A minibinder against a Bacteroidota Tr-type G domain-containing protein

The starting design is a 91-residue minibinder that rests mainly its fourth and fifth helices, and the loop between them, against a Tr-type G domain-containing protein from Bacteroidota. All structures here are models, and every effect on binding is computed rather than measured.

Target sequence, possibly one domain of the protein: MEIIVLEGHSNKGKTTTIGLLHQILLQNGGTSTNKQPLGGDQNDFSDIVVNYKNLKIAIFTMGDNSTSISQAIVQYDSLGCNFFICSLSTGTPKIRAHNRINQYQNTRIQKTLSSQNISENQANNNDANQLFQLI

Starting binder: SRRAELDRLLAEVRRTLPPPFDASIERARRRVSDRGDLEQLRRALALPPEHRALALVQFFARFFPDADDPGADEATIDEEERLFAEWVRAQ

Predicted structure:
């Protein structure tokens, strides 16, 4: 299983960005099989997307609990997922998540922040397309 | 009441999940507090069997202690992670 991590501070558009990636996958022939809300204030969700390139793609947007991310990786690996796409909040160590992620082939993408020259929507769409190119 | 509904839903979960998950069920009982949490649990239990187990394990993973929490017991967290992994593999 390959792991793709969108890293950045909490509340900086990571969940929205991975939600855009989810939409791109569905638009390109992917099928949502088990989209579930994860609760919390950021509308976090999980899903397994199938049929895109014959891949089984796990999505897990809750990035604030190191243990929950570590457990999610173990679950989706045991289900035969080819990719695990997650967010990871910075500002605290997240040691368990990093240790688990480092056991797999992994790619870390830094969240692009909005500025005077790029809107929040533009930053999120650019990051979503960057994530999509890695699948 | 929300409490009575939670107790009914968790009783149904306990019939679905093996005894090693009792600590996770009890942790959820103490931490589930709003209508959104109850709706997530209700939705998970209404899923077909092939999706139910994953949704339940994901629901309970929300209530695992974070390793960054003050006074975190790493040995207990490691054992709970191992038990969740073993149960997922047995499905």

Binder helix 4 lies against target Gln75, Tyr76 and Leu79, and the following loop meets target Thr67 and Lys94. From helix 5, binder Asp78 and Glu81 form salt bridges with target Arg96. Binder Gln40, Arg43, Leu47 and His51 touch the target loop spanning Asn34 to Leu38. Each round modifies the current lead, initially this design.

1. L54M+D66Y+A67L is predicted to be neutral and is not kept. In helix 4, Met54 retains leucine's contacts and also reaches target Ile48. In the loop, Tyr66 only grazes the target, as aspartate does, and Leu67 loses alanine's contact with target Arg96. Gains and losses may cancel.

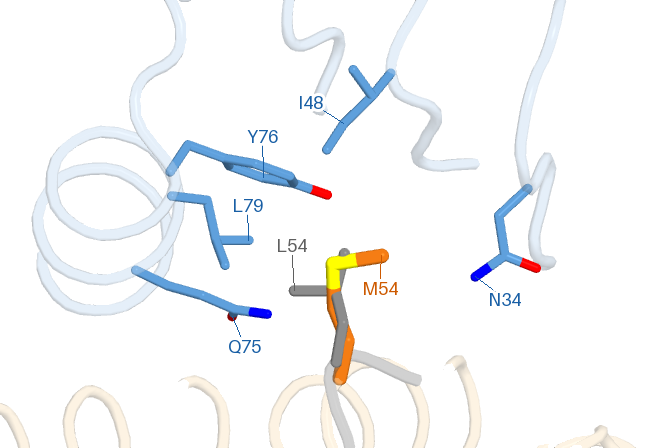
Binder L54M near target Ile48, Gln75, Tyr76 and Leu79, with the old side chain gray, the new one orange and target residues blue. Only one of the repeated predictions is pictured each time, with dashes for its possible hydrogen bonds; the description keeps to bonds found in a majority of the models.

2. H51L+D68I makes predicted binding much weaker. In the current lead, these loop residues hold separate sites: His51 rests on target Asn34, and Asp68 hydrogen-bonds to the backbone of target Lys94. Isoleucine's side chain cannot form such a bond, but the variant has no reliable placement, so the cause is uncertain.

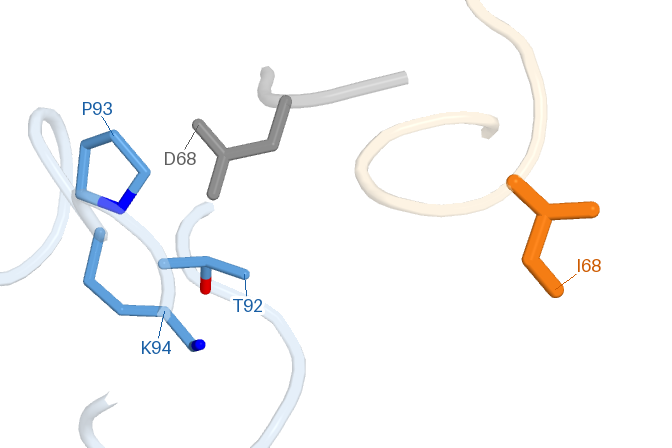
Binder D68I, overlaid on the earlier design's pose, with target Thr92, Pro93 and Lys94.

3. F64L+F84V is favored by the calculation and becomes the current lead. Both phenylalanines lie against target Gln71. Their replacements leave it, with loop residue Leu64 staying on target Thr67 and Val84 in helix 5 meeting target Gln75. Binder Glu81 gains a hydrogen bond to the backbone of target Gln71. Less bulk may allow a better fit, though neither substitution is tested alone.

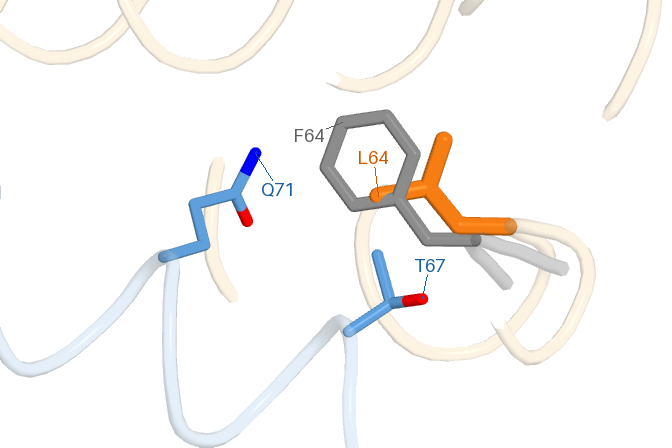
Binder F64L with target Thr67 and Gln71.

4. R43T+R62K leaves predicted binding about the same, and the lead stands. Thr43 in helix 3 touches target Pro37 as arginine does, while position 62 in helix 4 only brushes target Leu38 with either side chain. Neither arginine appears essential.

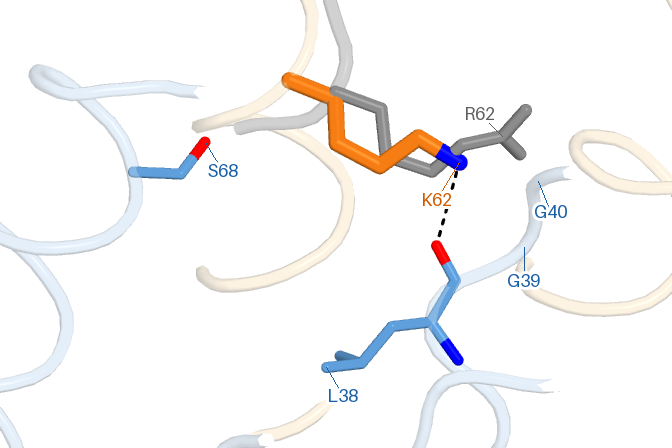
Binder R62K with target Leu38, Gly39 and Gly40.

5. L64Q+A67E+E81K is predicted to destabilize the complex greatly, and no dependable pose emerges. In the lead, binder Leu64 and Ala67 contact target Thr67, while Glu81 hydrogen-bonds to target Ser70 and pairs with target Arg96 and Arg100. Lysine would plausibly be repelled by those arginines, although the two polar loop substitutions may contribute.

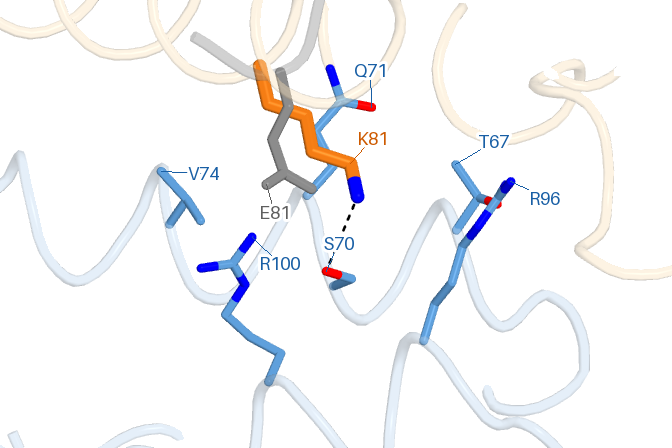
Binder E81K with target Ser70, Gln71, Arg96 and Arg100.

6. L64R+I77V has a strongly negative predicted effect. Arg64 stays on target Thr67 and adds hydrogen bonds to target Asn65 and Gln71, and Val77 in helix 5 still touches target Arg96. However, binder Pro65 loses its backbone hydrogen bond to target Thr67, so the new bonds may come at the cost of a shifted loop.

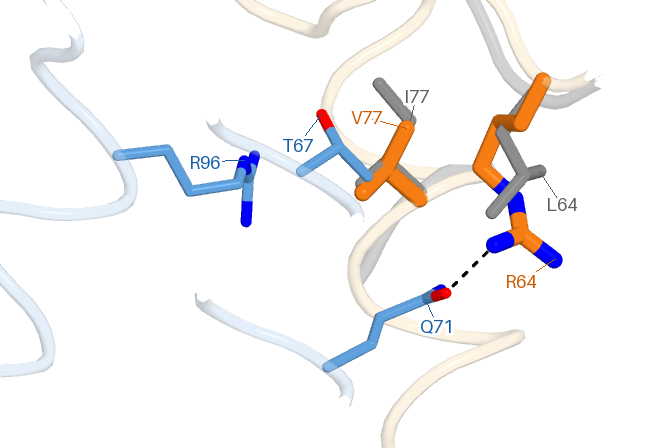
Binder L64R+I77V with target Thr67, Gln71 and Arg96.

7. With R43K+D66F, predicted binding is weaker. Lys43 lacks arginine's contact with target Pro37, while Phe66 settles against target Asn65, which aspartate only skims. Since threonine at 43 and tyrosine at 66 appear in neutral rounds, these contacts offer no clear explanation.

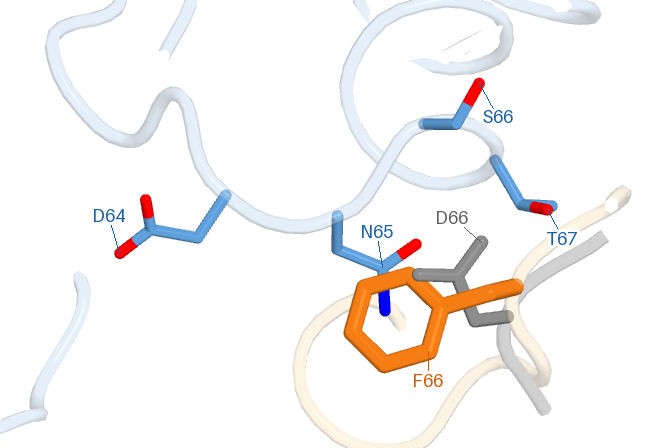
Binder D66F with target Asp64, Asn65, Ser66 and Thr67.

8. L54H+W87F is predicted to stabilize the complex, and both substitutions carry forward. His54 preserves leucine's packing against target Gln75 and Tyr76 and adds hydrogen bonds to both, as a polar ring can with an amide and a hydroxyl. Position 87 in helix 5 has no lasting target contact before or after, but its neighbor Val88 now meets target Ser78, and the backbone of binder Val57 bonds to target Gln71. Either substitution could be responsible.

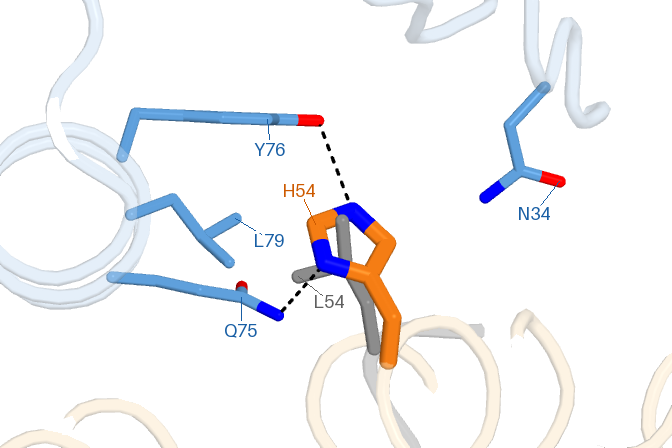
Binder L54H with target Asn34, Gln75, Tyr76 and Leu79.

9. H51N+I77T is strongly disfavored by the calculation, which cannot place the binder with confidence. In the lead, His51 contacts target Asn34, and Ile77 lies against target Thr67 and Arg96. Smaller polar side chains may cover these surfaces poorly.

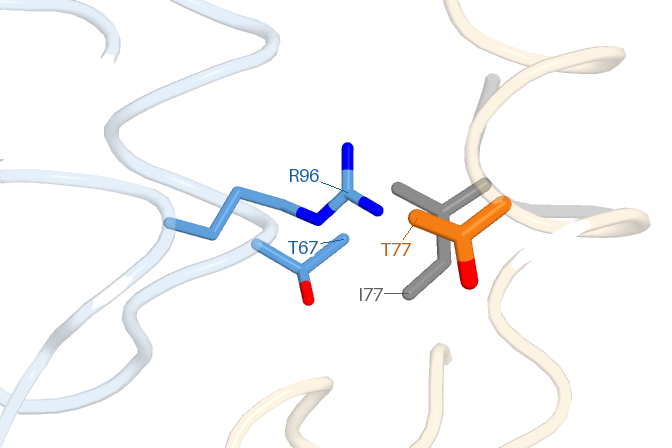
Binder I77T with target Thr67 and Arg96.

10. H54L+L64R is predicted to be highly deleterious. Leu54 keeps the packing against target Gln75 and Tyr76 but loses histidine's hydrogen bonds. Arg64 again bonds to target Gln71, and again accompanies a large predicted loss, suggesting that a long, charged side chain suits this loop position poorly.

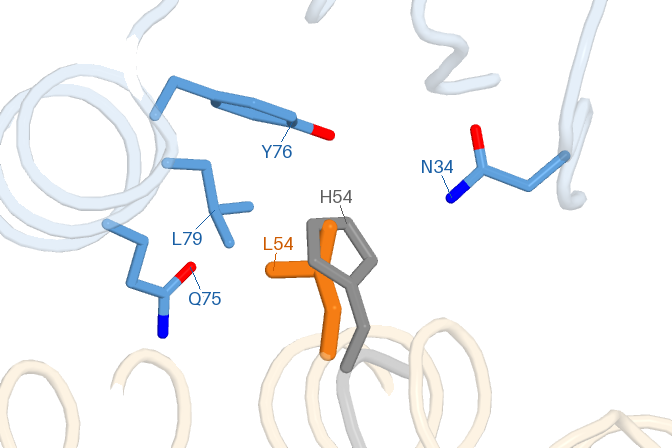
Binder H54L with target Gln75, Tyr76 and Leu79.

11. For A61Q+R89H, the predicted effect is strongly negative. Gln61 in helix 4 hydrogen-bonds to target Ser68, Gln71 and Gln75, where alanine makes little contact, and position 89 remains at the edge of target Ser78. Meanwhile, binder Val57 loses its bond to target Gln71, and binder Leu47 leaves target Gln36. The larger glutamine may displace the helix.

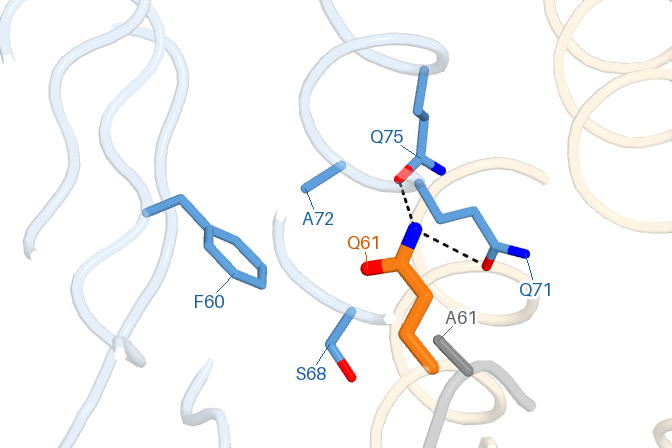
Binder A61Q with target Ser68, Gln71 and Gln75.

12. D66G+E80F gives much weaker predicted binding. Phe80 in helix 5 lies against target Gln71, which glutamate hardly reaches, while Gly66 loses aspartate's light contacts. Binder Pro65 and Ala67 both lose backbone hydrogen bonds to target Thr67. Glycine may loosen the loop, or the added ring may push it away.

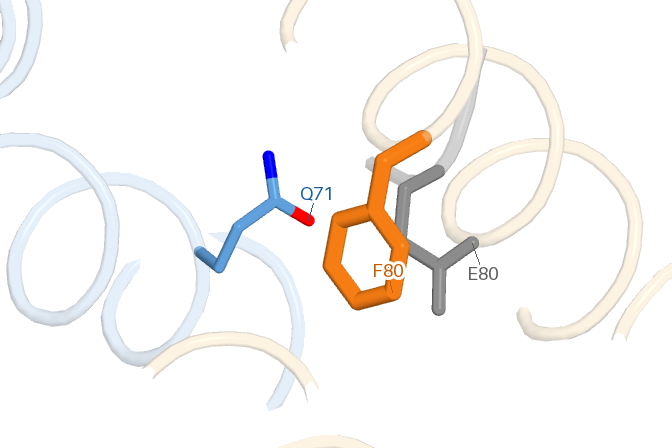
Binder E80F with target Gln71.

13. H54L+I77A is predicted to destabilize the complex severely. Leu54 retains only the packing against target Tyr76. Ala77 loses isoleucine's contact with target Thr67 and scarcely reaches target Arg96, whose salt bridge with binder Glu74 also disappears. Isoleucine may help hold that arginine among the binder's acids.

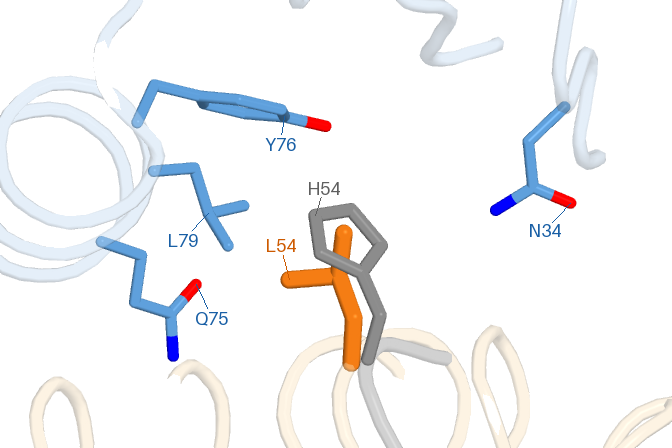
Binder H54L with target Asn34, Gln75 and Tyr76.

14. L64F+D68N is heavily disfavored by the calculation and yields no trustworthy pose. In the lead, Leu64 touches target Thr67, and Asp68 hydrogen-bonds to target Thr92 and the Lys94 backbone. The starting design docks with Phe64, so suspicion falls on the lost charge at 68, though this pair cannot prove it.

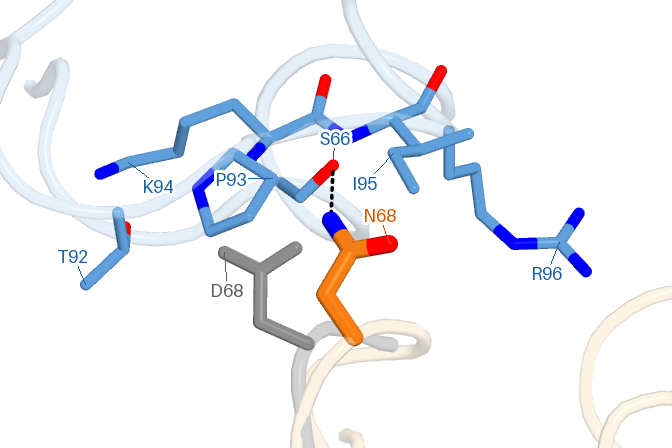
Binder D68N with target Thr92, Lys94, Ile95 and Arg96.

15. With H51F+H54L+D69G, predicted binding is far weaker. Phe51 keeps the contact with target Asn34 and adds target Thr33, while loop position 69 stays off the target. Leu54 lacks histidine's hydrogen bonds, and binder Val57 loses its bond to target Gln71. Those losses or a more flexible loop could account for the result.

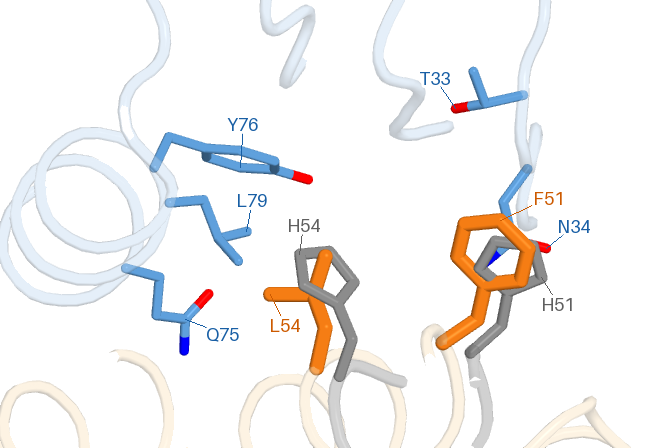
Binder H51F+H54L with target Thr33, Asn34, Gln75 and Tyr76.

16. H54L+L56V is predicted to be neutral, so the lead is unchanged. Position 56 in helix 4 has no persistent target contact in either form. Leu54 lacks histidine's side-chain bonds but touches target Leu79, and this time the backbone bonds from binder 54 and 57 to target Gln75 and Gln71 survive. H54L therefore need not be costly, and its companions may explain the losses in rounds 10, 13 and 15.

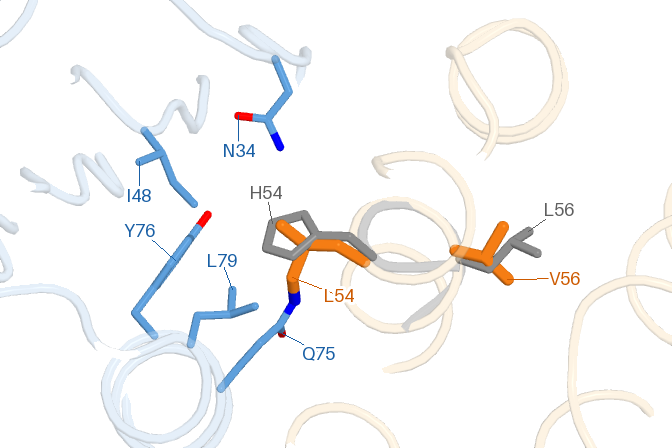
Binder H54L+L56V with target Ile48, Gln75, Tyr76 and Leu79.

17. D66H+V88K has a large negative predicted effect, and the binder's placement is uncertain. In the lead, Asp66 only brushes target Asn65 and Thr67, whereas Val88 in helix 5 sits against target Ser78 and Leu79. A charged lysine may fit that partly nonpolar patch poorly, though His66 could share the blame.

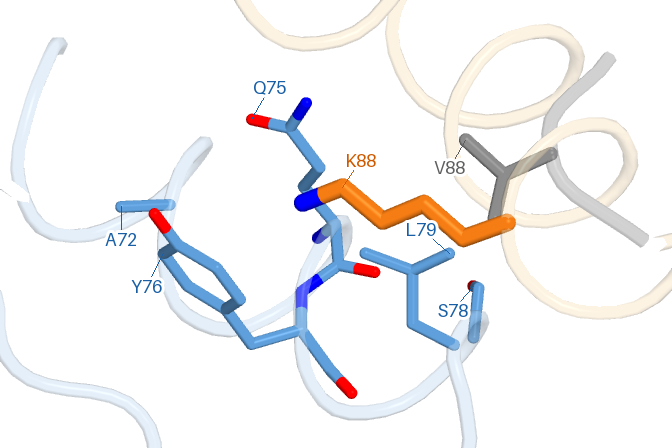
Binder V88K, overlaid on the earlier design's pose, with target Gln75, Ser78 and Leu79.

18. V57L+F63M+D69A is predicted to be beneficial and becomes the current lead. Leu57 in helix 4 keeps valine's backbone bond to target Gln71 and extends to target Gln75, while binder Ala61 closes against target Gln71. Positions 63 and 69 make no steady contact before or after. Leucine's longer reach is a plausible cause, but indirect effects of the other two remain possible.

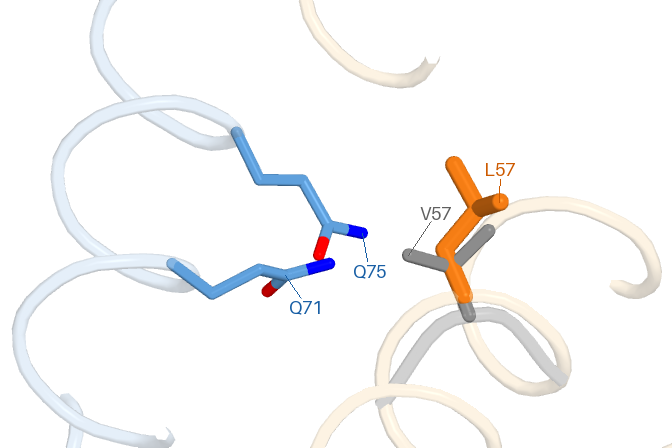
Binder V57L with target Gln71 and Gln75.

The best design comes from round 18 and carries L54H+V57L+F63M+F64L+D69A+F84V+W87F. Its predicted binding is much stronger than that of the starting design, and its interface is modeled with confidence.

Final binder: SRRAELDRLLAEVRRTLPPPFDASIERARRRVSDRGDLEQLRRALALPPEHRAHALLQFFARMLPDADAPGADEATIDEEERLVAEFVRAQ

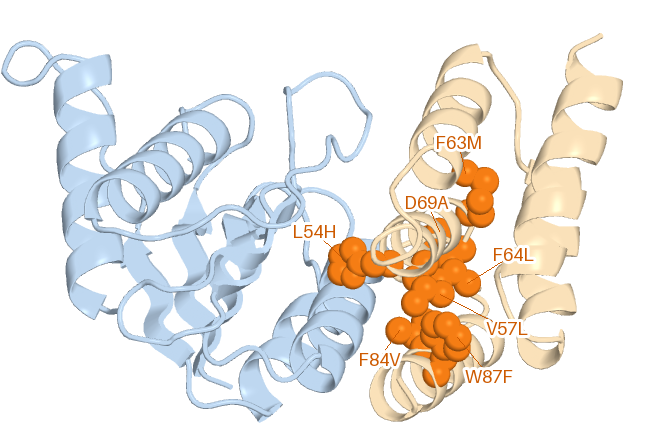
The whole final complex, with the target pale blue, the binder pale orange and side chains that differ from the start as orange spheres.

The predictions favor a binder that surrounds target Arg96 with acids, here Glu74, Asp78 and Glu81, the last also reaching target Arg100. Binder Ile77 adds nonpolar contact beside them. In the loop, they favor Asp68 against the backbone of target Lys94 and Ile95, and backbone bonds from binder Pro65 and Ala67 to target Thr67. Along the target helix from Thr67 to Leu79, they favor small to medium nonpolar binder side chains: Leu57, Ala61, Leu64, Val84 and Val88. Binder position 54 accepts histidine and, in some settings, leucine, while His51 is worth retaining against target Asn34.

Because substitutions always come in groups, each positional preference is an inference. The calculation disfavors variants with positive charge at binder 64, 81 or 88, more bulk at 61 or 80, a smaller residue at 77, or a replacement for His51 or Asp68. Added contacts around target Gln71 bring no predicted benefit in the variants that lose existing backbone bonds to target Thr67 or Gln71.